The target is a bacterial DUF6883 domain-containing protein.

Target sequence: MLLENANKAIIDIRKLRDYCLSKSHPRGKHKANVFEKVINLEAKDANKLKVLLYKAVNNSDAKFLTKDNFGSRYQIDFQIENNNKIATIRSLWIVRNEDGIPRLITCYVL

Starting antibody Fv, with heavy (HC) and light (LC) chains each numbered sequentially: VH: EVQLQQSGAELVKPGASVKISCKASGYSITNDYMNWVKQSRGKSLEWIGYIIPGSGKTNYNQRFKGKATLTVDKSSSTAYIQLNSLTSEDSAVYYCARERIFSITSKTYWGQGTSVTVSS VL: DIVMTQTTSSLSASLGDRVTISCRASQDIQEFINWYQQKPDGTVKLLLYYPKYLYSGVPSRFSGSGSGTDYSLTISNLEPEDIATYYCQQFMKRRKTFGGGTKLEIK

Computed backbone of the complex, before any changes:
């Protein structure tokens, strides 16, 4: 099942540059280390990862996880390639009740 | 290295059907997308749709629903497009294009094109 | 459908020139744009994506820019192998659409 409004999906670049790919972030640094080690992605690659995540939300099936007062949460796993290295990325999304627009929560290498 | 080899040129009569093959060789990723693109003489590229080889899932340009059918044979790594009820407007070069849609550094791979000529 | 417009269908330039090819989208495409090169023999390859990112093996004399609805491809120091038709293509929506193409010729 593809998410409705996926073409309006919001991917905050700061979540990628300053958290998921940031080796200096206190909570994100472990994700960042795995991104670098497994697939050679670093904070400078944040825009490239954003493009891949946008392609994923628009082209990959979403798995429903849970719903609460804020919205419905979904998981999208997709395989990426960088320089002949291959990794599966798990991305977590919220579709807010108020507007139905998918927003990236986080992503990491499986 | 990834290579896409398409079947040869087709000369067909109006009303007939044609099936073009696109055989992939080399490295394979299950989440790759096989696109098909039409180009009439002197005109722009027109996206027909894609098929995902791993799942067989398709997405079509509305203009080609009923005209084109995309399939894949995973065991032979071959994608197909079938074009039905051919008219002179279907005369074109048809390309398969493997997008490593989730790739940062890899080049896009295009087949060499297959010319289809519909003549009475 | 998102309409991609390349108002210049043909350009003539000299070797060594700097050329710019424009593309306008009918709505904001959030920088989700590809640029393709089609050689005269029909060979097609992807040059750039997300306005400015070069695919592997693309010479640095190619550059891209733009946002919102307005995008451009620039070729610096034009070389003979750059004779081709250049297409923009949006990938914001799953139904991909191409511009009409800009044919680059050398004087």
């Amino acid at each position: 099942m593809l998410l409705e409004n996926a073409n309006k999906a919001i991917i905050d670049i700061r979540k990628l540059r300053d958290y998921c790919l940031s080796k200096s972030h206190p909570r994100g640094k472990h994700k960042a280390n795995v991104f670098e080690k497994v697939i050679n992605l670093e904070a400078k690659d944040a825009n490239k990862l954003k493009v891949l995540l946008y392609k994923a939300v628009n082209n990959s099936d979403a798995k429903f996880l849970t719903k609460d007062n804020f919205g419905s949460r979904y998981q999208i796993d997709f395989q990426i390639e960088n320089n002949n290295k291959i990794a599966t990325i798990r991305s977590l999304w919220i579709v807010r009740n108020e507007d139905g627009i998918p927003r990236l929560i986080t992503c990491y290498v499986l | 290295e990834v290579q896409l080899q398409q079947s040869g040129a087709e000369l067909v009569k109006p009303g007939a059907s044609v099936k073009i093959s696109c055989k992939a060789s080399g490295y394979s990723i299950t989440n790759d997308y096989m696109n098909w693109v039409k180009q009439s003489r002197g005109k722009s590229l027109e996206w027909i749709g894609y098929i995902i080889p791993g799942s067989g899932k398709t997405n079509y340009n509305q203009r080609f629903k009923g005209k084109a059918t995309l399939t894949v044979d995973k065991s032979s790594s071959t994608a197909y497009i079938q074009l039905n009820s051919l008219t002179s407007e279907d005369s074109a070069v048809y390309y398969c294009a493997r997008e490593r849609i989730f790739s940062i550094t890899s080049k896009t791979y295009w087949g060499q094109g297959t010319s289809v000529t519909v003549s009475s | 459908d998102i309409v991609m417009t390349q108002t210049t269908s043909s350009l003539s330039a000299s070797l060594g020139d700097r050329v710019t090819i424009s593309c306008r989208a009918s709505q904001d495409i959030q920088e989700f744009i590809n640029w393709y090169q089609q050689k005269p023999d029909g060979t097609v390859k992807l040059l750039l994506y997300y306005p400015k990112y070069l695919y592997s093996g693309v010479p640095s004399r190619f550059s891209g820019s733009g946002s919102g609805t307005d995008y451009s491809l620039t070729i610096s120091n034009l070389e003979p192998e750059d004779i081709a038709t250049y297409y923009c293509q949006q990938f914001m929506k799953r139904r991909k659409t191409f511009g009409g193409g800009t044919k680059l010729e050398i004087k």

All structures and binding outcomes here are predictions, with no measured affinity behind them.

## Variant 1

HC Y33D with HC F102Y leaves computed binding about level. HC F102, in CDR-H3, sits against target K55, A56, F78 and I80 (residues without HC or LC are always the target's). Tyrosine keeps this largely nonpolar seat, touches Q79 and adds a hydrogen bond to S60. In CDR-H1, the aspartate gives up the contact HC Y33 makes with N59. The pose also shifts, costing HC I104 its backbone hydrogen bond with E81, so gains and losses may cancel. The starting Fv remains the working design.

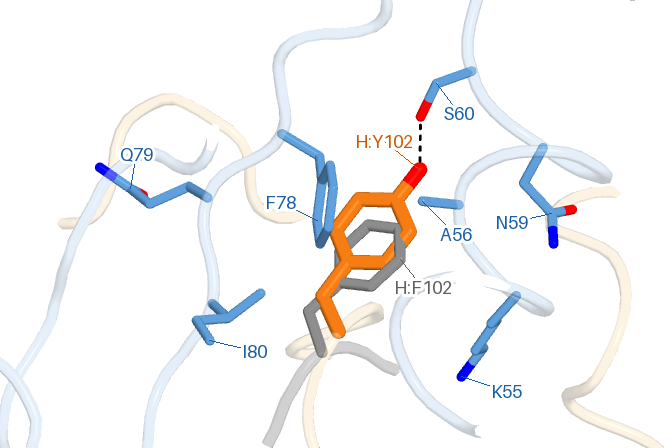
HC F102Y is shown near K55, S60, F78 and I80, with the old side chain gray, the new one orange and target residues blue. Each close-up shows one of several predicted models, with close polar atoms joined by dashes; the text goes by what most predictions agree on, which may be fewer bonds.

## Variant 2

With HC I29F and HC T30P in CDR-H1, computed binding goes up. Neither original residue holds a steady contact, but the larger phenylalanine reaches Q79 and I86 on the target's strands. The proline stays off the target, and HC R100 loses its salt bridge to E81. New packing is a plausible source of the gain, though proline may also help by stiffening the loop. Both swaps enter the working design.

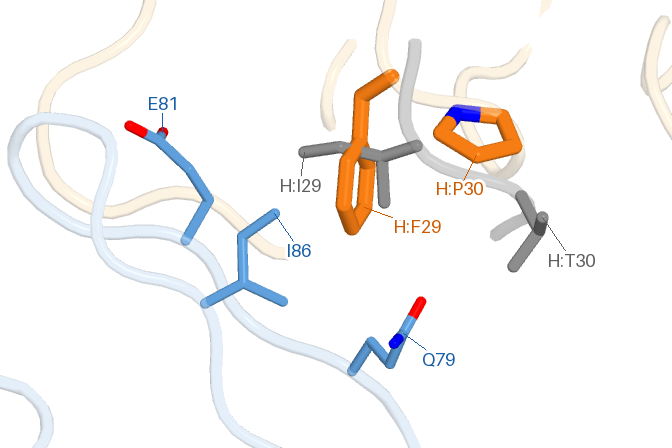
HC I29F and HC T30P are shown with Q79, E81 and I86.

## Variant 3

HC F29Q and HC F102R send computed binding down. The glutamine trades packing against Q79 and I86 for a hydrogen bond to E81. The arginine keeps the backbone bond with E81 but turns to Q79, leaving K55, A56, F78 and I80. The new polar contacts apparently do not repay the loss of two aromatic rings, and both swaps are dropped.

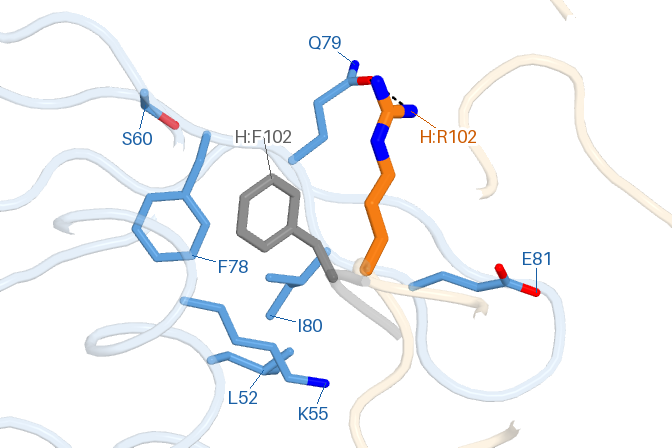
HC F102R is shown with K55, F78, Q79, I80 and E81.

## Variant 4

After HC I101L and HC T105D in CDR-H3, computed binding falls. HC I101 rests against N59 and hydrogen bonds to K55 through its backbone, whereas leucine only grazes K55. The aspartate puts a negative charge near E81, where threonine is neutral. Either the lost contacts or charge repulsion could be responsible. The working design stands.

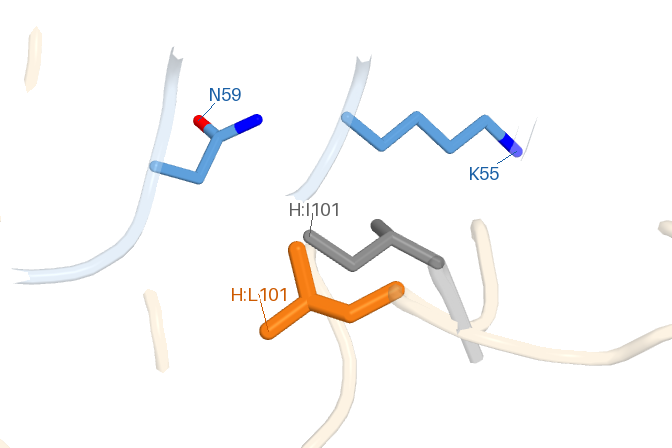
HC I101L is shown beside K55 and N59.

## Variant 5

Pairing HC Y33F with HC F102P drives computed binding far down. The complex cannot be modelled reliably, so only the old contacts offer clues. HC Y33 hydrogen bonds to the backbone of N59, and phenylalanine lacks its hydroxyl. Proline removes both the ring and the backbone NH of HC F102, which could disrupt its packing and its pairing with E81. Neither swap is kept.

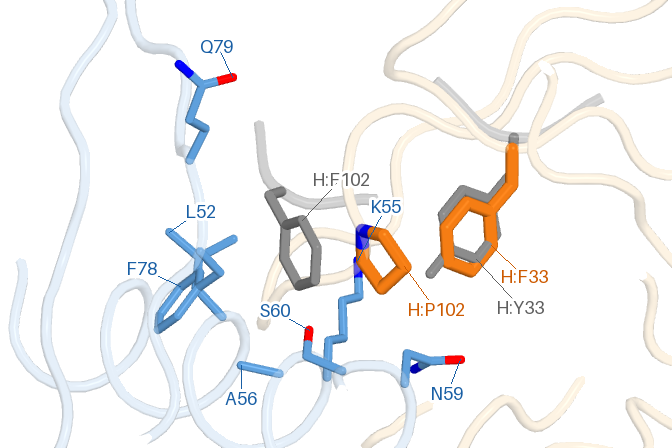
HC F102P and HC Y33F are laid onto the earlier design's pose, near K55, A56, N59 and F78.

## Variant 6

HC F102W comes with LC R94S, and computed binding drops sharply. Tryptophan retains K55, A56, F78 and the E81 backbone bond, but touches N59 in place of I80. In CDR-L3, the short serine loses the arginine's packing against L2 and N58. Tryptophan may be too bulky, or the arginine may be an important anchor; this pair cannot separate the two. Both are discarded.

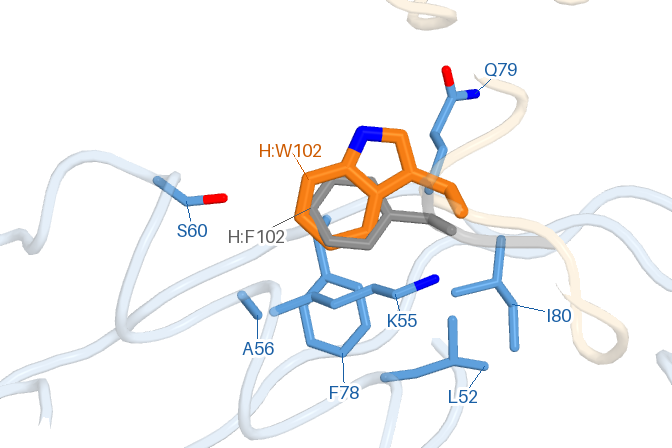
HC F102W is shown among L52, K55, A56, F78 and I80.

## Variant 7

The CDR-L3 swaps LC M92L and LC K93N lower computed binding. Leucine keeps the backbone hydrogen bond to Y54 and adds packing there, while asparagine settles against N7, which the lysine hardly reaches. These local gains do not explain the decline. The cost may lie elsewhere, as HC F29 loses I86 and LC F91 loses K55. The working design is unchanged.

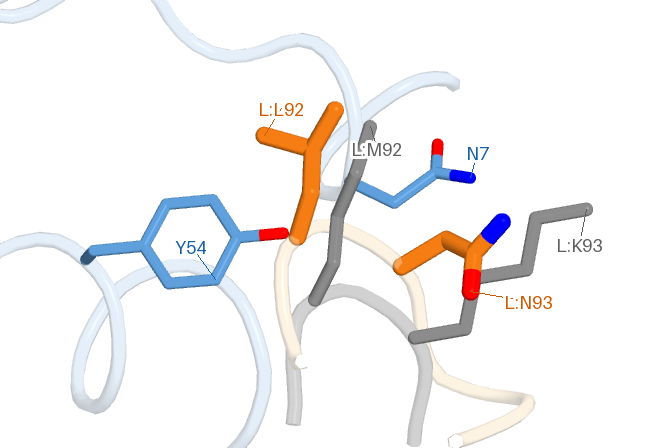
LC M92L and LC K93N are shown with N7 and Y54.

## Variant 8

With HC S106V and LC Y53H, computed binding goes down. HC position 106 has no lasting target contact with either side chain. LC Y53, in CDR-L2, hydrogen bonds to N47 and lies against N47 and K48 on the helix, while the smaller histidine merely brushes K48. That loss is the likelier cause, although valine could affect the shape of CDR-H3. Neither swap carries forward.

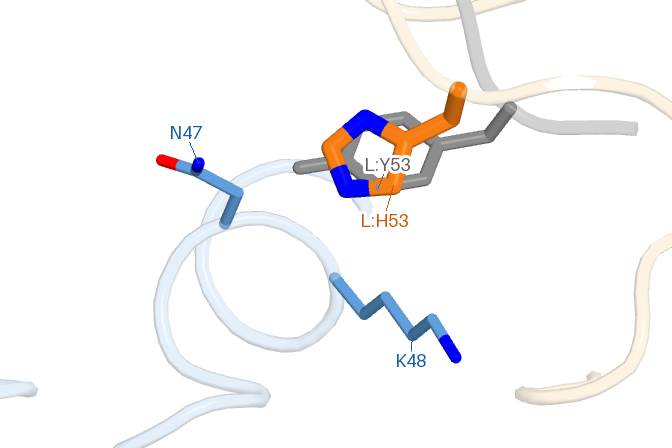
LC Y53H is shown beside N47 and K48.

## Variant 9

LC F32V and LC K93T raise computed binding. In CDR-L1, valine keeps V51 and exchanges Y54 for K55, while LC Q30 picks up Y54 through packing and a hydrogen bond. The threonine makes only glancing contact with N58 and N59. A smaller residue at LC 32 may let the light chain settle differently on the helix, even though LC F91 loses V51 and LC M92 loses its bond to Y54. Both swaps join the working design.

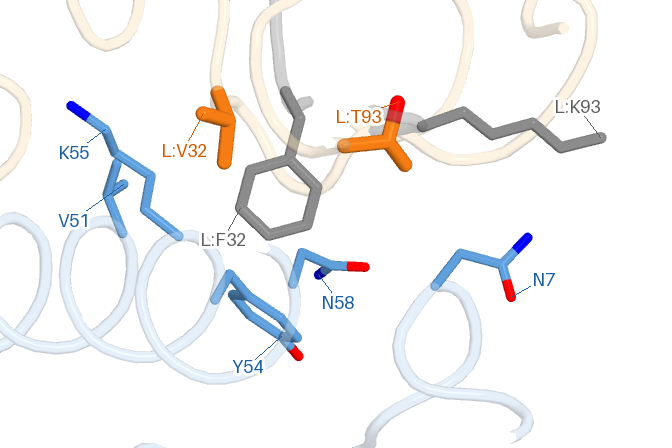
LC F32V and LC K93T are shown with N7, V51, Y54, K55 and N58.

## Variant 10

HC K107R plus LC E31N makes little difference to computed binding. Arginine preserves the lysine's salt bridge with E81, as suits another positive side chain. The asparagine loses the glutamate's hydrogen bond to N47 and just skims V51, suggesting that this bond is dispensable. The working design stays as it is.

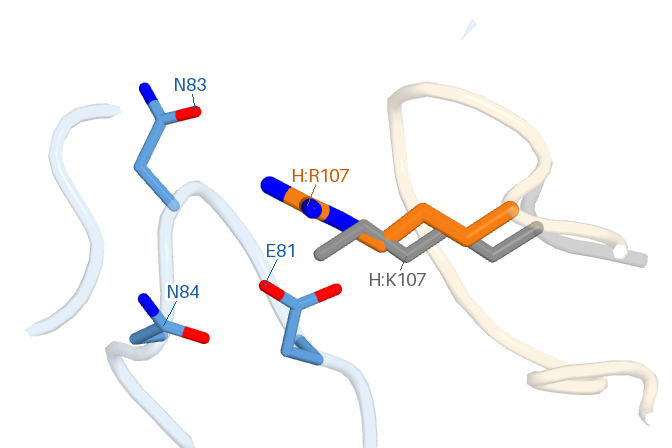
HC K107R is shown near E81, N83 and N84.

## Variant 11

When HC I101M joins LC I33L, computed binding goes up. Methionine keeps the backbone hydrogen bond to K55 but loses the isoleucine's packing against K55 and N59. Neither residue at LC 33 steadily touches the target, so direct contacts do not explain the gain. A small rearrangement might, since HC F102 now reaches L52 and LC Y53 regains its bond to N47. Both swaps are adopted.

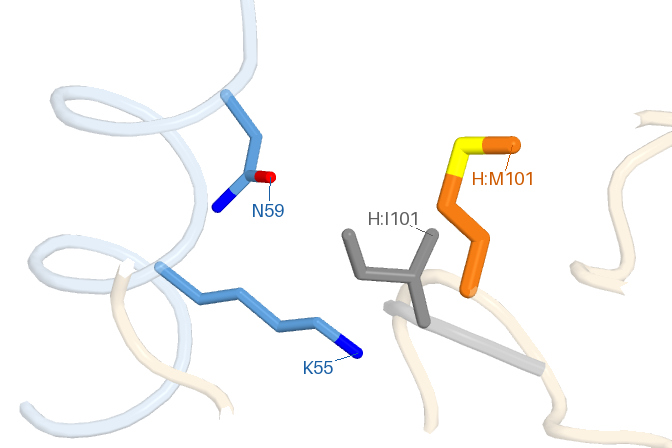
HC I101M is shown with K55 and N59.

## Variant 12

Under HC T105N and LC M92L, computed binding holds roughly steady. Asparagine hydrogen bonds to K48, where threonine has no stable contact. Leucine keeps N58 and the backbone bond to N59, but moves its other packing from N7 to Y54. HC F102 loses L52, which may offset the new bond. Neither swap is retained.

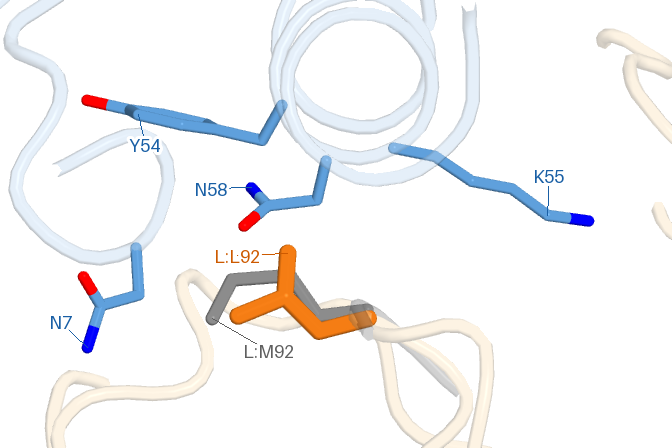
LC M92L is shown with N7, Y54, K55 and N58.

## Variant 13

HC T105N with LC F91D leaves computed binding essentially unchanged. The asparagine again bonds to K48. In CDR-L3, aspartate replaces aromatic packing against K55 with a salt bridge, while HC E99 loses its own bridge to that lysine. One acid seems simply to substitute for another, and the working design stands.

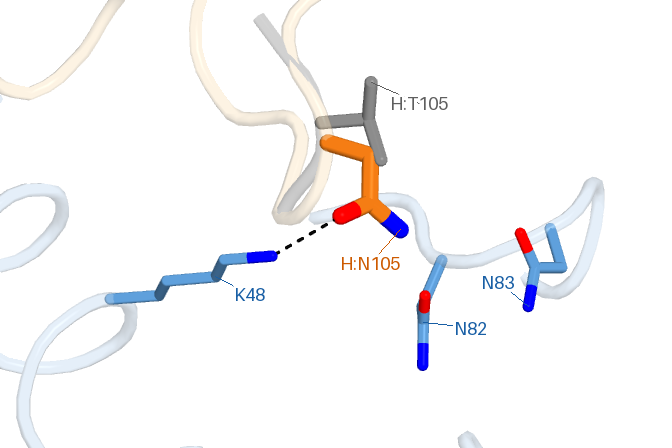
HC T105N is shown with K48, N82 and N83.

## Variant 14

Combining HC N31S and HC T105N gives about the same computed binding. HC N105 bonds to both K48 and N82, but the shorter serine in CDR-H1 loses the hydrogen bond from HC N31 to Q79. The salt bridge between HC K107 and E81 also goes. This looks like an even trade of polar contacts, and the pair is set aside.

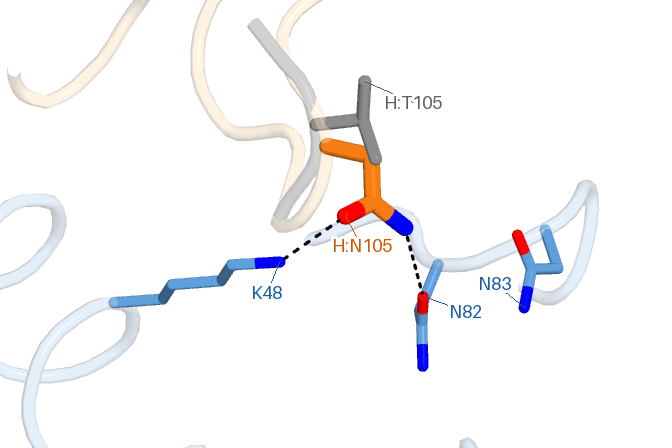
HC T105N is shown in this variant beside K48, N82 and N83.

## Variant 15

HC Y33F and HC F102M bring computed binding down. Methionine keeps every contact of HC F102 and adds I80, so its contacts alone do not account for the result. A flexible chain may pay more to settle here than a rigid ring does. However, HC F33 also loses the tyrosine's faint contact with K55 and N59, and HC M101 loses its backbone bond to K55. Both swaps are dropped.

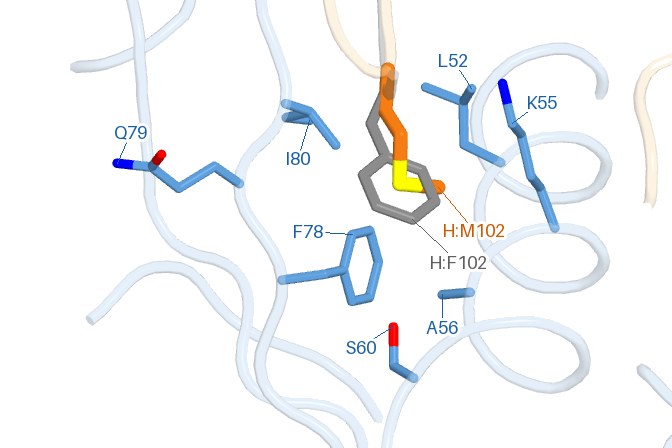
HC F102M is shown among L52, K55, A56, F78 and I80.

## Variant 16

With HC M101F and HC T105N, computed binding scarcely moves. Phenylalanine keeps the backbone bond to K55 and adds packing against K55 and N59, while asparagine bonds to K48. These gains may be balanced by HC E99 losing its salt bridge to K55 and HC F102 losing L52. Neither swap is taken up.

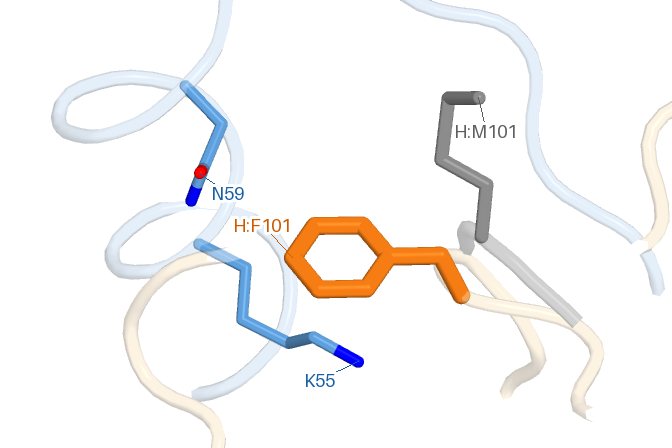
HC M101F is shown beside K55 and N59.

## The resulting design

The best design is variant 11, whose computed binding is far above that of the start and whose interface is confidently predicted. It carries HC I29F, HC T30P, HC I101M, LC F32V, LC I33L and LC K93T.

Final sequence: VH: EVQLQQSGAELVKPGASVKISCKASGYSFPNDYMNWVKQSRGKSLEWIGYIIPGSGKTNYNQRFKGKATLTVDKSSSTAYIQLNSLTSEDSAVYYCARERMFSITSKTYWGQGTSVTVSS VL: DIVMTQTTSSLSASLGDRVTISCRASQDIQEVLNWYQQKPDGTVKLLLYYPKYLYSGVPSRFSGSGSGTDYSLTISNLEPEDIATYYCQQFMTRRKTFGGGTKLEIK

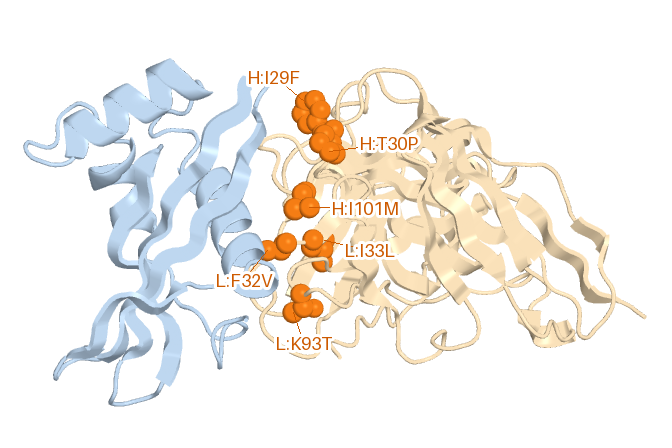
The whole final complex is shown with the target pale blue, the binder pale orange and side chains that differ from the start as orange spheres.

## What this target wants

The predictions favor a CDR-H3 that sets nonpolar side chains between the target's helix and strand while pairing its backbone with E81. HC F102 covers L52, K55, A56 and F78, and HC I104 covers L41, K48, L52, I80 and N82. Phenylalanine is the best-supported choice at HC 102, with tyrosine apparently tolerated. At HC 101, methionine or phenylalanine preserves the backbone bond to K55, and an aromatic ring at HC 29 extends the interface to I86.

Complementary charges surround this core: HC E99 meets K55, HC R100 and HC K107 meet E81, and LC R94 meets D61. Along the helix, the models favor tyrosine at LC 53 for N47 and K48, and a compact valine at LC 32 against V51.

The predictions argue against proline, tryptophan, arginine or methionine at HC 102, an acid at HC 105 near E81, and shorter side chains at LC 53 or LC 94. Extra hydrogen bonds from HC N105 bring no net computed gain in any pairing. Because every swap is tested alongside another, each single-position preference remains an inference.